Interviewer: The target is the fibronectin type-III domain of human interleukin-27 receptor subunit alpha.

Target sequence: APRSVAVSSIAGSTELLVTWQPGPGEPLEHVVDWARDGDPLEKLNWVRLPPGNLSALLPGNFTVGVPYRITVTAVSASGLASASSVWGFREELAPL

Starting minibinder: LSAAVRARAEATAERGKRRIEAEYGPRSEFIFWRIELMDDGTVPVILFFLVDGEPDPLVIRVPQ

Computed backbone of the complex, before any changes:
Amino acid sequence: APRSVAVSSIAGSTELLVTWQPGPGEPLEHVVDWARDGDPLEKLNWVRLPPGNLSALLPGNFTVGVPYRITVTAVSASGLASASSVWGFREELAPL
Amino acid sequence: LSAAVRARAEATAERGKRRIEAEYGPRSEFIFWRIELMDDGTVPVILFFLVDGEPDPLVIRVPQ
Repeated sequence: APRSVAVSSIAGSTELLVTWQPGPGEPLEHVVDWARDGDPLEKLNWVRLPPGNLSALLPGNFTVGVPYRITVTAVSASGLASASSVWGFREELAPL
Repeated sequence: LSAAVRARAEATAERGKRRIEAEYGPRSEFIFWRIELMDDGTVPVILFFLVDGEPDPLVIRVPQ
């Protein structure tokens, strides 16, 4: 599974940055999916990342202070997938 | 996860995969599945598909 999954806010942006470290194996890709706390799982958003990527900028207008469940999955050629999940928040970072 | 929970999740994922493939046929492309651990203790299986190769992927939840 991906290790050390972390979520960061970006000053001047409504998007969230997700970073991770590689787990065991050689995945074909990583997928990051996310949903607002309280939303049905069918409303998940997701993006696919090349295997060498250790970060993803999640597109969207994330609501400040609302928890999002964020999952990073390593997907292998054999179809085996392993995932790590965290809660993440957008913080308003003033440019002062 | 126990081996029994893993085996049940795999069976659930296969059931959901077959359902979507029957509905969409060759328009669907299965990518992967994962489980979700809900606060109520349930462990649904979430399947990730592409439909017509578009970047607007289909996500479905299949209860175990």

Designer: All structures and outcomes here are computed, not measured in experiments.

Interviewer: The first mutant changes the binder by I31Q and V59M. What happens?

Designer: I31 rests against target W46 and R48, and V59 against target L44. The pair is predicted to be strongly deleterious. No reliable pose emerges, so lost hydrophobic packing is only a possible explanation. The starting design remains the incumbent.

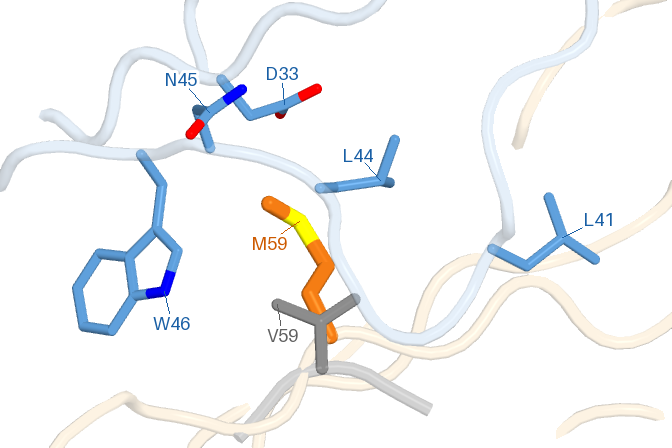
Binder V59M near target L41, L44 and W46, with the old side chain gray, the new one orange and target residues blue. The close-ups each come from a single predicted structure, whose polar contacts are dashed; the discussion ignores those that don't recur across predictions.

Interviewer: What about W33V with F48M?

Designer: W33 only grazes target A81, while F48 lies against target D33, L44 and W46. This mutant is far less likely to bind, by the model, and has no convincing placement. Removing two aromatic side chains may harm both interface and fold.

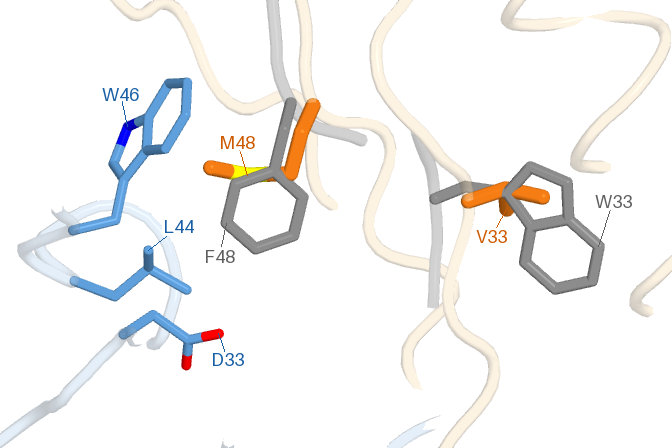
Binder F48M and W33V, with target D33, L44 and W46.

Interviewer: And F32L with L50V?

Designer: F32 covers target V31, T73, V75 and A81, and L50 meets target W46. The change is predicted to be neutral, so the incumbent stays. The smaller side chains keep all those partners except A81, suggesting that modest hydrophobic groups suffice.

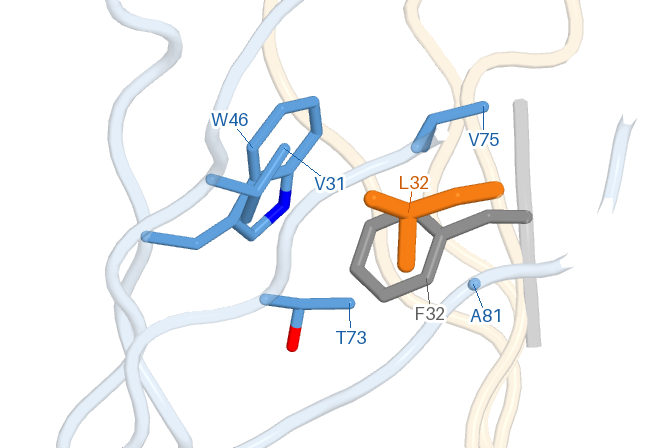
Binder F32L, with target V31, T73, V75 and A81.

Interviewer: How do E36S and F48K fare?

Designer: E36 touches target L41 and forms a salt bridge with target R69; F48 sits on target D33, L44 and W46. The calculation heavily disfavors this mutant and finds no trustworthy pose. Lysine may suit that largely hydrophobic patch poorly, though losing the glutamate could also matter.

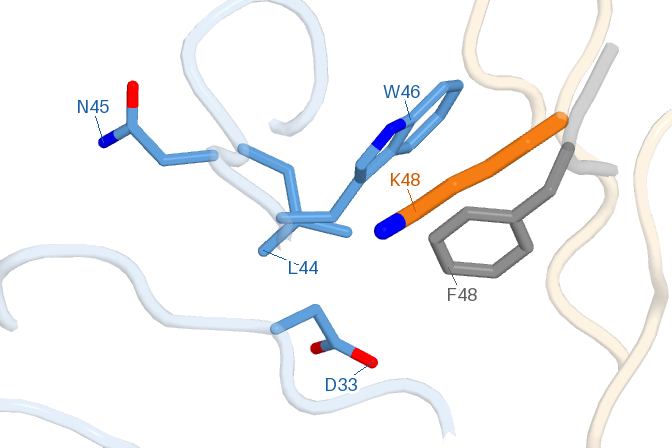
Binder F48K, with target D33, L44 and W46.

Interviewer: Suppose F32L comes with R34H?

Designer: F32 occupies the patch around target V75. R34 makes a salt bridge to target D33 and a hydrogen bond to target T71. The modelled interaction gets much weaker, with no dependable pose. Since F32L is tolerated alongside L50V, suspicion falls on histidine, which is shorter than arginine and mostly uncharged.

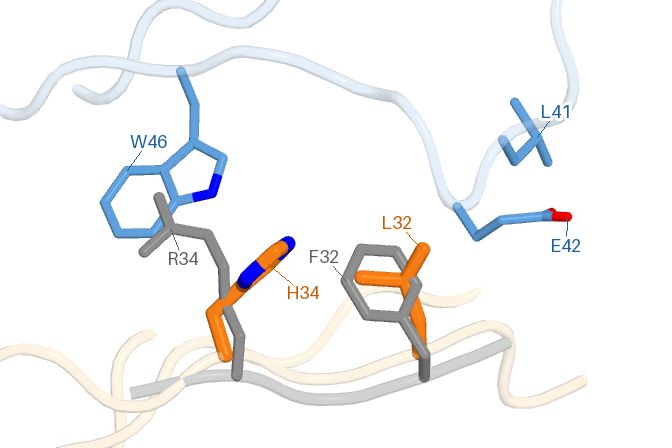
Binder F32L and R34H, with the old binder overlaid on the new pose beside target L41, E42 and W46.

Interviewer: What do A3P and R15E do?

Designer: Both positions lie in the binder's helix, with no lasting target contact. The calculation is indifferent, and the incumbent stands. Neither replacement engages the target, which probably explains it.

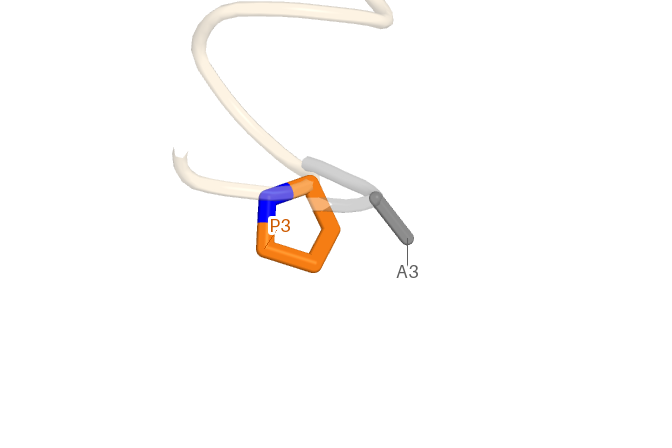
Binder A3P, with no target residue close enough to draw.

Interviewer: And F32V with P57I?

Designer: F32 contacts target V31, T73, V75 and A81; P57, on the third strand, touches target W46. This pair is predicted to stabilize the complex and becomes the incumbent. Valine keeps all but A81, while isoleucine reaches target E42 as well as W46. Binder E29 also gains a salt bridge to target R48, as E36 loses its bridge to target R69. The strands may settle more comfortably, but neither mutation can take sole credit.

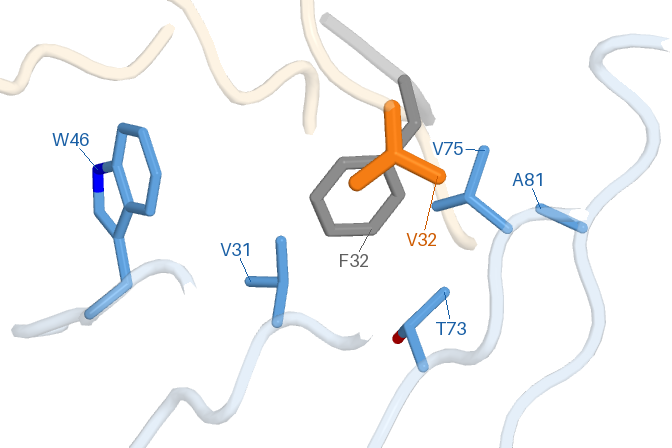
Binder F32V, with target V31, T73, V75 and A81.

Interviewer: On that background, what about M38Q and P55R?

Designer: M38 leans on target L41, and P55 on target W46. The modelled interaction is essentially unchanged, so neither is kept. Arginine adds a hydrogen bond to W46's backbone, while glutamine nearly loses L41. Gain and loss may cancel.

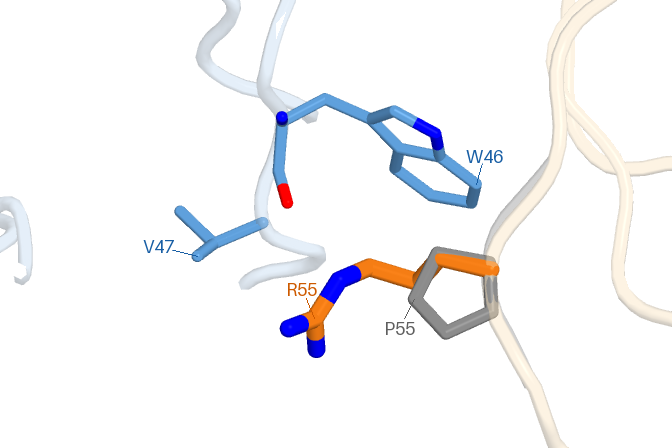
Binder P55R, with target W46 and V47.

Interviewer: How does I46W with F49V compare?

Designer: On the second strand, I46 contacts target L41 and L44, while F49 just brushes target W46. The mutant is less likely to bind, by the model. Tryptophan keeps both leucines and hydrogen-bonds to L41's backbone, but binder V32 loses target T73. The contacts give no clear explanation; shrinking binder F49 might loosen the fold.

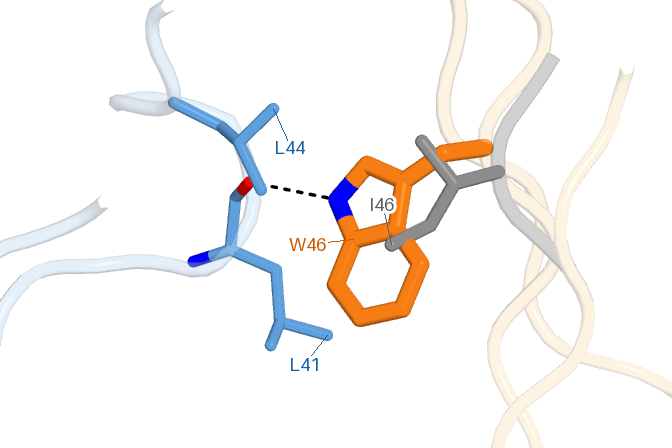
Binder I46W, with target L41 and L44.

Interviewer: What follows from R34D and P55I?

Designer: R34 pairs with target D33 and touches target T71; P55 meets target W46. The mutations are predicted to destabilize the complex severely. The binder adopts a different pose, with its D34 on target W46 and its I55 on target D33 and T71. Replacing a salt bridge with repulsion between aspartates plausibly drives the move.

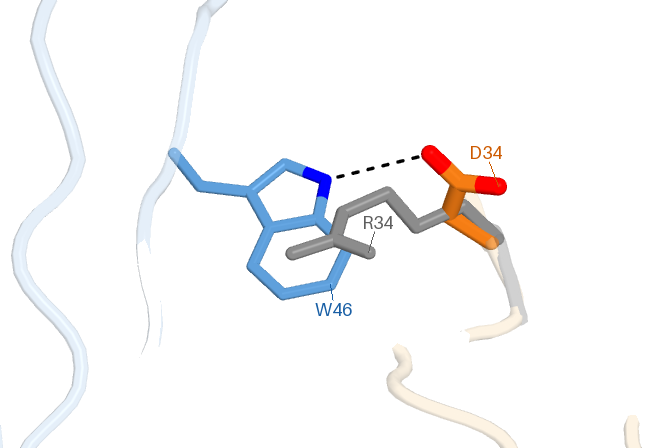
Binder R34D, with the old binder overlaid on the new pose beside target W46.

Interviewer: And F48Y with F49I?

Designer: F48 presses against target D33 and W46, and F49 hardly reaches that tryptophan. The pair is strongly disfavored by the calculation. Tyrosine keeps both partners, adds target V31 and hydrogen-bonds to D33, while binder E29 loses its salt bridge. That scarcely explains so large a drop. Burying a hydroxyl may be costly, or the fold may need F49.

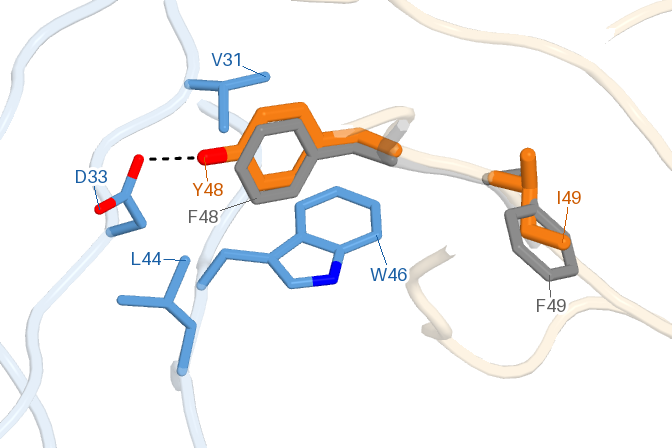
Binder F48Y and F49I, with target V31, D33, L44 and W46.

Interviewer: What about P44I with I57H?

Designer: P44 touches target L41, and I57 spans target E42 and W46. The modelled interaction gets slightly stronger, making this the incumbent. Isoleucine retains L41; histidine adds target L44 and a hydrogen bond to E42's backbone. That bond may help, as may replacing a proline within a strand.

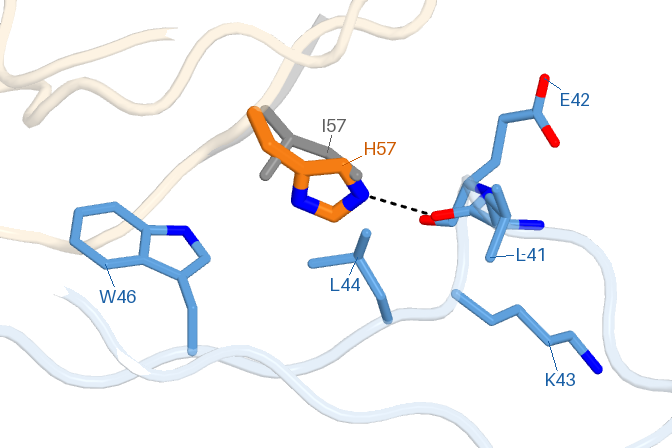
Binder I57H, with target E42, L44 and W46.

Interviewer: How do F48H and H57Y turn out?

Designer: F48 now covers target V31, D33 and W46, while H57 engages target E42, L44 and W46. The combination is predicted to be deleterious and is dropped. Binder H48 hydrogen-bonds to target D33 and W46, and Y57 to the target backbone from L41 to L44. However, binder E29 loses its salt bridge, and R34 its hydrogen bond to target T71. The new bonds may not repay those losses and the cost of stripping water from polar groups.

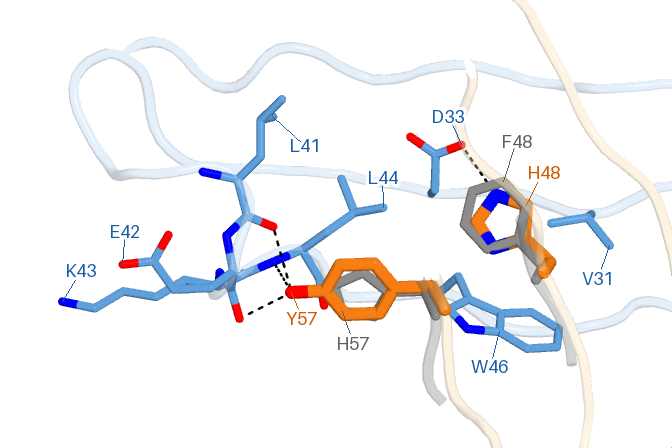
Binder H57Y and F48H, with target D33, L41, E42, L44 and W46.

Interviewer: And P55R with H57K?

Designer: P55 rests on target W46, and H57 bonds to target E42's backbone. This mutant is slightly favored by the calculation and becomes the incumbent. Arginine hydrogen-bonds to W46's backbone and touches target V47; lysine bonds to the backbones of target E42 and L44. Long, flexible donors seem to suit this stretch, although P55R gives no net gain alongside M38Q, so credit remains uncertain.

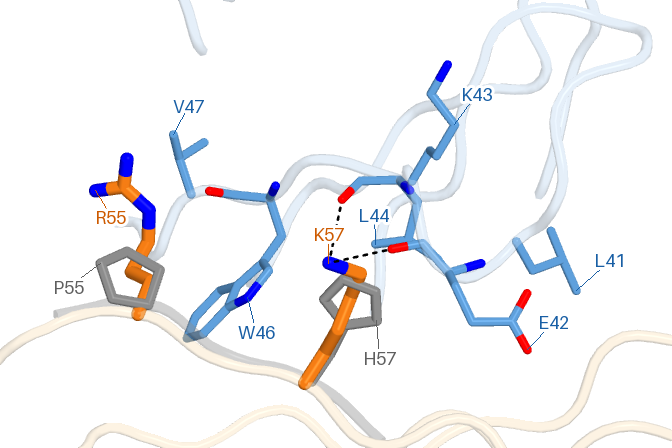
Binder H57K and P55R, with target E42, L44, W46 and V47.

Interviewer: Which design is best overall?

Designer: That incumbent, which differs from the start by F32V, P44I, P55R and P57K. By the model, it is far more likely to bind than the starting design, and its interface is confidently predicted.

Final sequence: LSAAVRARAEATAERGKRRIEAEYGPRSEFIVWRIELMDDGTVIVILFFLVDGERDKLVIRVPQ

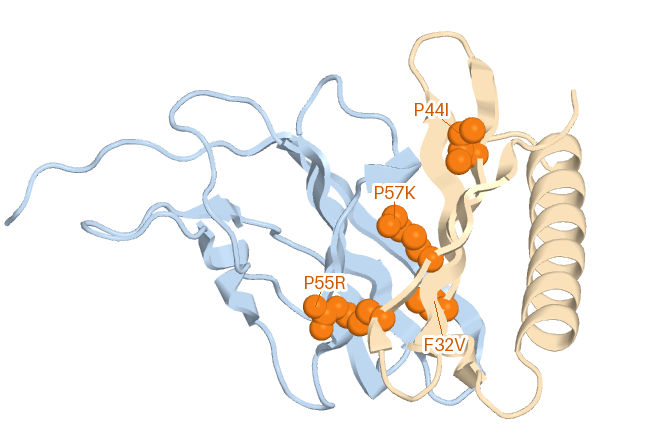
The final complex, with the target pale blue, the binder pale orange and side chains that differ from the start as orange spheres.

Interviewer: What does this target want from a binder?

Designer: Because the mutations come in pairs, single-position preferences are inferences. The predictions favor a three-stranded face with phenylalanine at binder 48, over target V31, D33, L44 and W46, and arginine at binder 34, against target D33 and T71. Every mutant replacing either is disfavored.

Around them, the favored design places a compact hydrophobic residue at binder 32 against target V31, T73 and V75. Binder M38, I44, I46 and V59 cover target L41 and L44, while binder I31 and E29 meet target R48. Long hydrogen-bond donors at binder 55 and 57 reach the target's backbone.

The predictions argue against polar replacements at binder 48 and against removing the positive charge at binder 34. They also suggest caution over shrinking binder W33 or F49, which may support the fold, and over treating extra hydrogen bonds as proof of improvement.